# Fitting a helical minibinder to HxlR

A tryptophan, with its broad two-ring side chain, is the landmark of this site on HxlR, an HTH-type transcriptional activator from Bacteroidota. The site is mostly helical and mixes greasy and charged residues. Facing it is a three-helix minibinder of 87 residues.

Target sequence: MRLLWFIIEGFQRPSELQRKIPGASSRVLNVQLKELENHELVEKIIYPVVPPKVEYFLTEFGKSLIPVIGAIGQWGDEHDQRLRTLIEKNIQP

Starting binder: SISRDIKSLEALISKASDYIKLYKSDLRSGEGDKKFIKQEINWYKRFNKLAKIVIKLLKKARKKGDKEEAALLRQAAGFLIIRRIIH

All structures and binding verdicts here come from prediction, not measurement. Each candidate changes the parent, meaning the best binder so far, and is compared with it.

## The first helix and its loop

The first candidate combines Y23E and G32T. Binder Tyr23 rests against target Val28, while loop residue Gly32 grazes target Gly23. The result is a large predicted loss, and the binder can no longer be placed reliably. Putting a charge against valine, or restricting a flexible loop, could each be responsible.

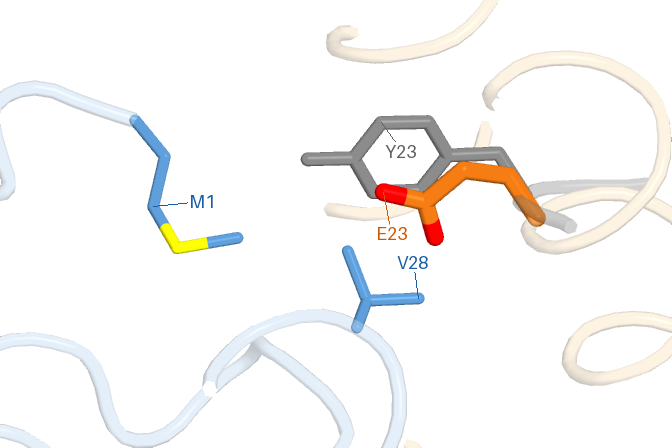
Y23E near target Met1 and Val28, with the old side chain gray, the new one orange and target residues blue. Each close-up shows one of several predicted models, with close polar atoms joined by dashes; the text counts only contacts that most of the models share.

## Along the second and third helices

Next come L50A and I82Y. Binder Leu50 brushes target Ile87, and binder Ile82 lies against target Ile72. The calculation disfavors the pair. Ala50 has no consistent partner, whereas Tyr82 spreads over target Ile69, Ile72 and Gly73. The ring may be too bulky here, or the shortened side chain at 50 may outweigh what it adds.

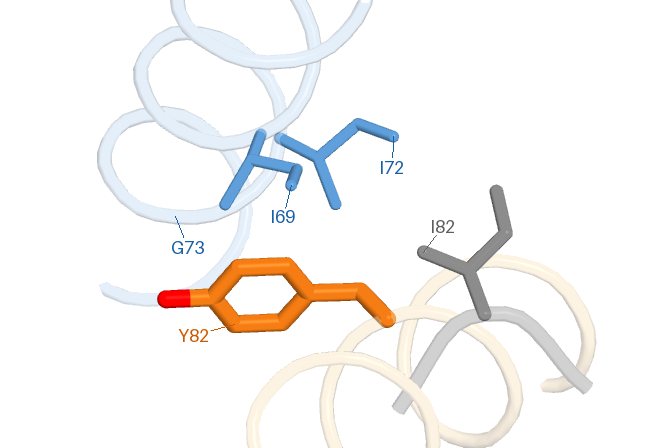
I82Y beside target Ile69, Ile72 and Gly73.

I85R replaces an isoleucine in light contact with target Leu36, His39 and Leu41. It is predicted to be harmful. Arg85 leans on His39 alone, and binder His87 loses its backbone hydrogen bond to target Arg2. A charged group probably suits this leucine-lined spot poorly.

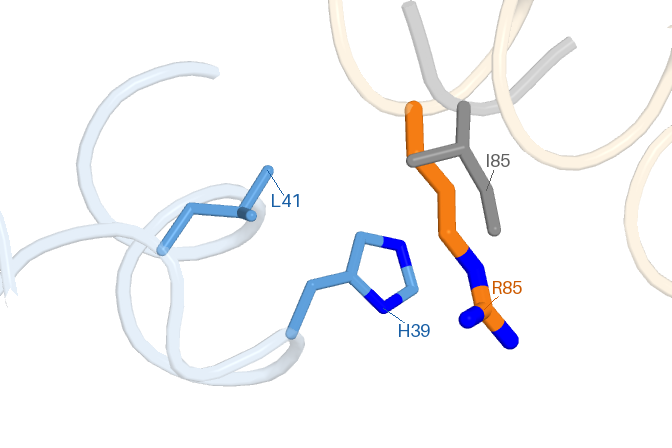
I85R with target His39 and Leu41.

I85V shortens the same isoleucine, and comes with L57F, at a leucine that skims target Ile91. Together they are computed to be unfavorable. Val85 still grazes target Leu36 and Leu41 but not His39, and Phe57 finds no lasting contact. Both positions seem to fit less closely, so neither can be singled out.

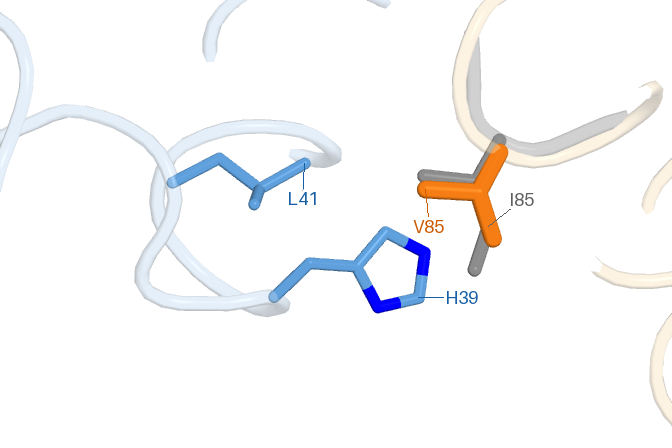
I85V with target His39 and Leu41.

## Around the target's tryptophan

L72F alters a third-helix leucine that has no regular contact with the target. It brings a large predicted gain and becomes the parent. Phe72 nestles against target Trp75, His79 and Arg82, while binder Leu50, Ile53 and Leu57 gain contacts with target Ile87, Asn90 and Leu86, respectively. A flat ring is well suited to aromatic neighbors and to the face of an arginine, and it probably helps seat the second helix too.

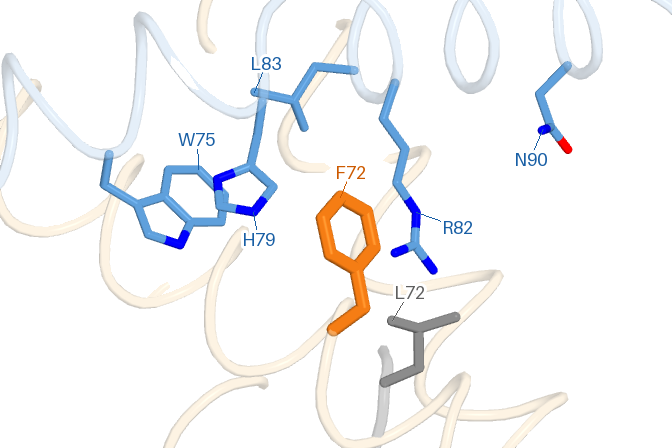
L72F among target Trp75, His79, Arg82, Leu83 and Asn90.

Q75N and H87S follow. Binder Gln75 lies against target Trp75 and hydrogen-bonds to it, and binder His87 pairs its backbone with that of target Met1 and Arg2. This candidate is strongly disfavored by the calculation. Asn75 keeps the packing but loses the hydrogen bond, plausibly because it is a carbon shorter. Ser87 gives up the backbone pairing for a bond to target Gln32. Either lost anchor could matter.

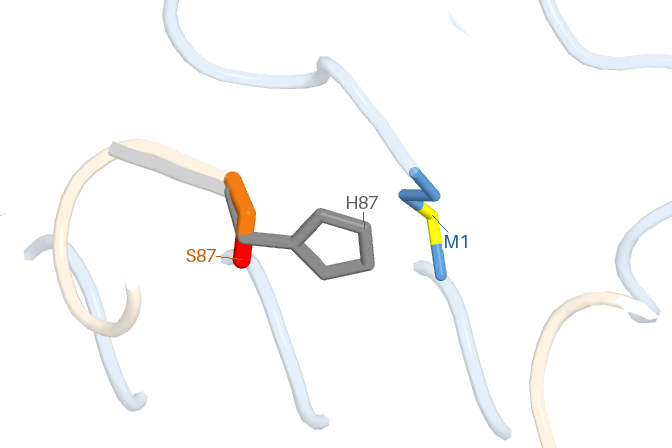
H87S near target Met1.

## The target's C-terminal stretch

I53W enlarges a binder residue that sits against target Ile87 and Asn90. The predicted loss is large. Trp53 touches Ile87 and Ile91 instead, and binder Leu50 loses its hold on Ile87. The indole likely takes up too much room for the neighboring side chains to settle.

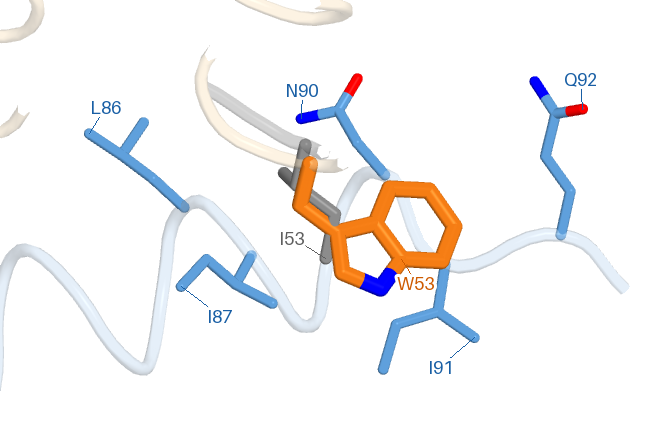
I53W with target Leu86, Ile87, Asn90, Ile91 and Gln92.

K49R swaps a lysine that just reaches target Ile91. It is predicted to be harmless, with no real gain, so the parent stays. Arg49 keeps no regular contact, suggesting that this peripheral position contributes little.

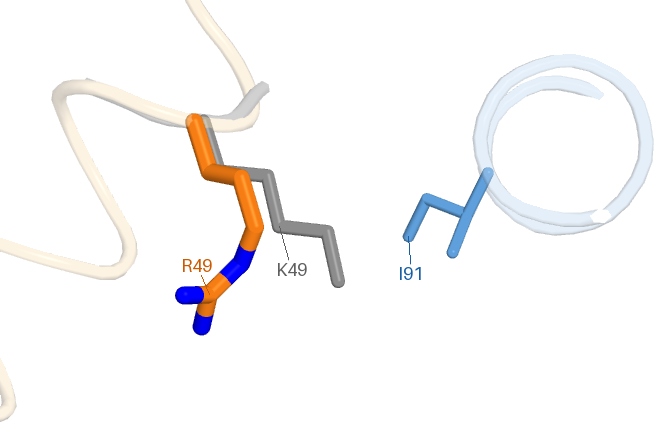
K49R near target Ile91.

## The target's Ser25 to Leu41 segment

E31T and R84I come together. Binder Glu31 brushes target Ser25, and binder Arg84 forms a salt bridge with target Glu35. The calculation disfavors this candidate. Thr31 moves snugly against Ser25, but Ile84 has no lasting partner, and binder Tyr19 and Ile85 both lose packing. The missing charge pair is a likely cause, though it is not isolated.

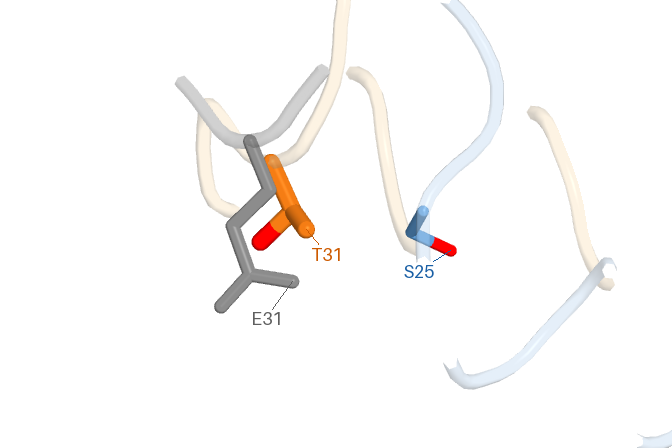
E31T beside target Ser25.

R84M replaces the same arginine, this time with I85V, at an isoleucine that now rests on target His39 and Leu41. The outcome is a predicted loss. Met84 makes no consistent contact and Val85 only light ones. Binder Lys15 picks up a salt bridge to target Glu35, but binder Tyr19 loses its hydrogen bond and packing there. Both uncharged replacements of Arg84 thus accompany losses, each alongside another change.

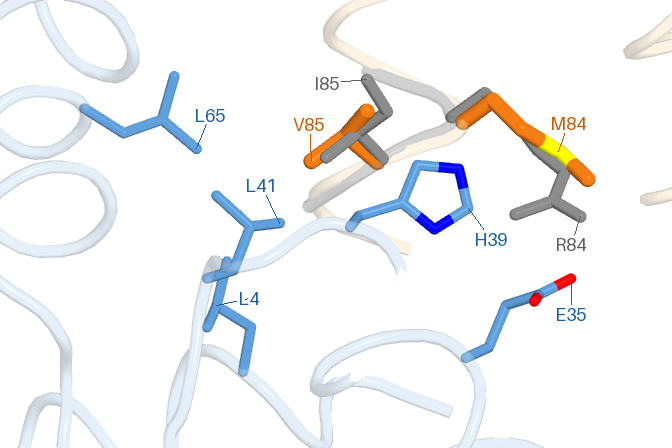
I85V and R84M with target Leu4, Glu35, His39, Leu41 and Leu65.

The next candidate carries L22A and E69K. Binder Leu22 covers target Val31, and binder Glu69 pairs with target Arg82. The combination is computed to be highly unfavorable. Ala22 shows only a backbone hydrogen bond to target Arg27, and Lys69 has no stable partner. Lost hydrophobic cover and a charge reversal near arginine are both plausible costs.

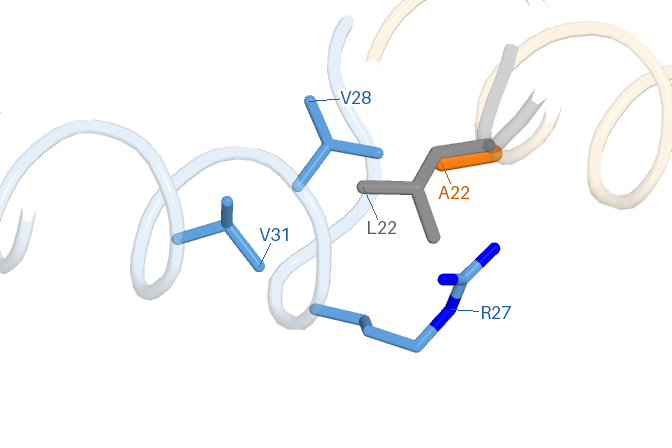
L22A with target Arg27, Val28 and Val31.

## Contacts near both ends of the target

L50D and I86T change binder Leu50, which touches target Ile87, and binder Ile86, which touches target Leu4 and Ile69. The pair is favored by the calculation, and both changes enter the parent. Asp50 and Thr86 keep those same partners. Binder Ile53 adds target Ile91 and binder Phe72 adds target Leu86, although binder Arg46 comes close to the like-charged target Arg84. The seating may have shifted, but the contacts do not explain why more polar residues help, or which one does.

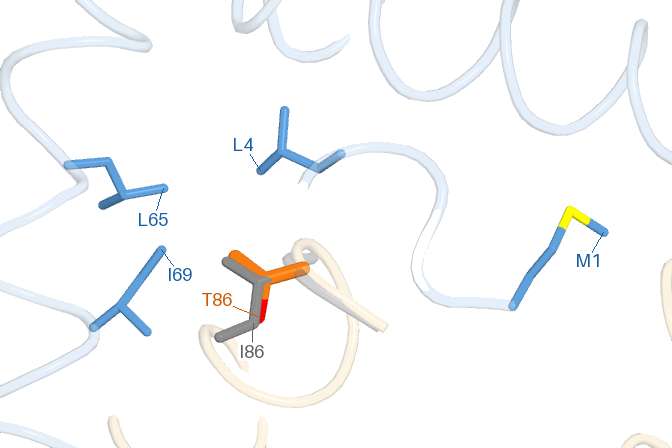
I86T with target Met1, Leu4, Leu65 and Ile69.

K56R changes a lysine lying loosely by target Asn90 and Gln92. The prediction is essentially unchanged, and the change is not kept. Arg56 hydrogen-bonds to the backbone of Asn90 and touches target Pro93, while binder Tyr44 loses its bond to target Gln32. New contacts at a probably mobile chain end may be worth little.

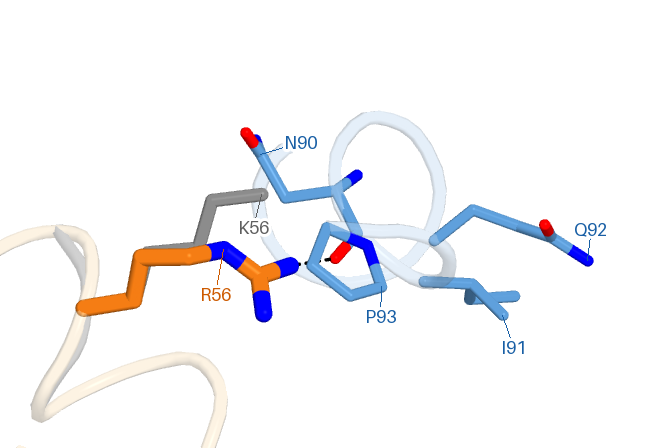
K56R with target Asn90, Ile91, Gln92 and Pro93.

## The Trp75 face and its neighbors

F72E replaces the binder ring that now contacts target Trp75, His79, Arg82, Leu83 and Leu86. It is predicted to be very harmful, and no dependable binding arrangement emerges. Despite the nearby arginine, a carboxylate apparently cannot stand in for a broad nonpolar surface.

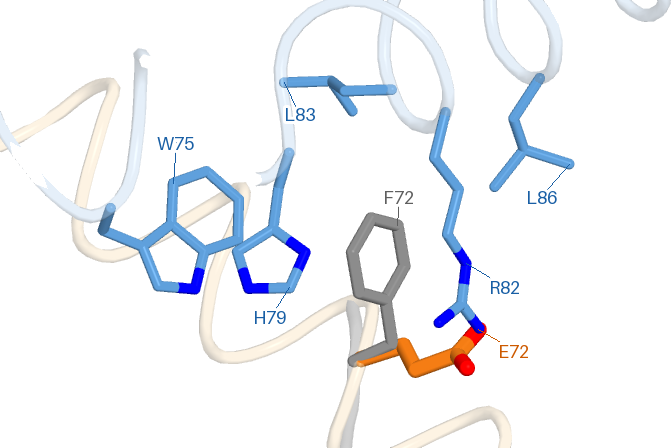
F72E, laid onto the parent's pose, among target Trp75, His79, Arg82, Leu83 and Leu86.

F72I changes that same ring, together with G32A at the loop glycine that grazes target Gly23. A large predicted loss follows. Ala32 lightly touches target Gly23 and Ser25, while Ile72 only brushes target Leu86, and binder Gln75 loses its hydrogen bond to target Trp75. G32A may contribute, but the result fits the earlier leucine: greasiness alone seems insufficient without the ring's reach and shape.

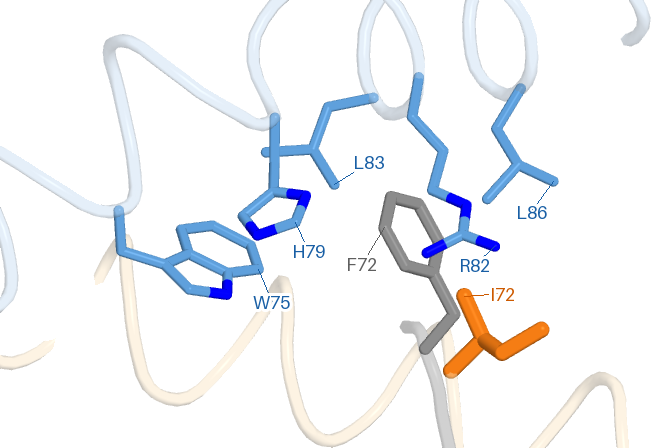
F72I among target Trp75, His79, Arg82, Leu83 and Leu86.

K56R returns, at the lysine near target Asn90 and Gln92, now with I82V at the binder isoleucine facing target Ile72. The pair is computed to be neutral, and the parent stands. Arg56 repeats its earlier contacts and Val82 still meets Ile72, so a slightly smaller branched residue seems adequate there.

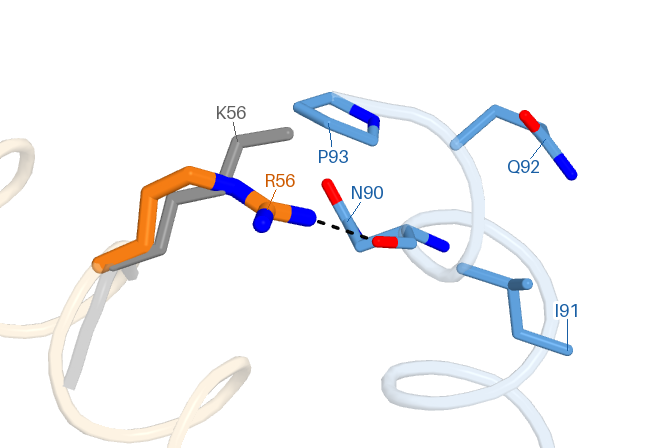
K56R with target Asn90, Ile91, Gln92 and Pro93.

## What HxlR wants from a binder

The best design carries L72F, L50D and I86T. It has a confidently modelled interface and a large predicted gain over the start.

Final binder: SISRDIKSLEALISKASDYIKLYKSDLRSGEGDKKFIKQEINWYKRFNKDAKIVIKLLKKARKKGDKEEAAFLRQAAGFLIIRRITH

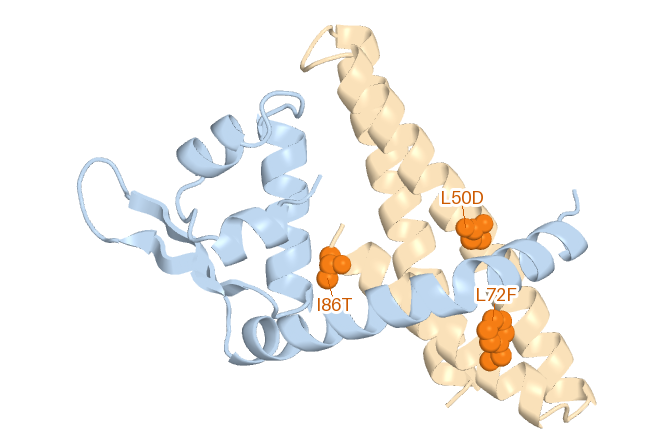
The final complex, with the target pale blue, the binder pale orange and side chains that differ from the start as orange spheres.

Most clearly, the predictions favor an aromatic ring at binder position 72, against target Trp75, His79 and Arg82. Phenylalanine outperforms leucine and glutamate there in single changes. They also prefer isoleucine to tryptophan at binder 53, facing target Ile87 and Asn90, and isoleucine to arginine at binder 85, beside target His39 and Leu41. Binder Asp50 and Thr86 are favored as a pair.

Paired changes give less certain support for keeping the binder's other anchors: Arg84 opposite target Glu35, Gln75 bonding to target Trp75, Leu22 and Tyr23 over the target's valines, and His87 at the target's N-terminus. They also suggest retaining binder Gly32, an acid near target Arg82, and a compact aliphatic residue at binder 82. Binder Tyr19 and Phe79 provide broad aromatic packing in the model but are never varied.

Lysine and arginine appear interchangeable at binder 49 and 56. Overall, the predictions argue against charges at binder 72 and 85, extra bulk at 53, and removing the binder's charge pairs with target Glu35 and Arg82.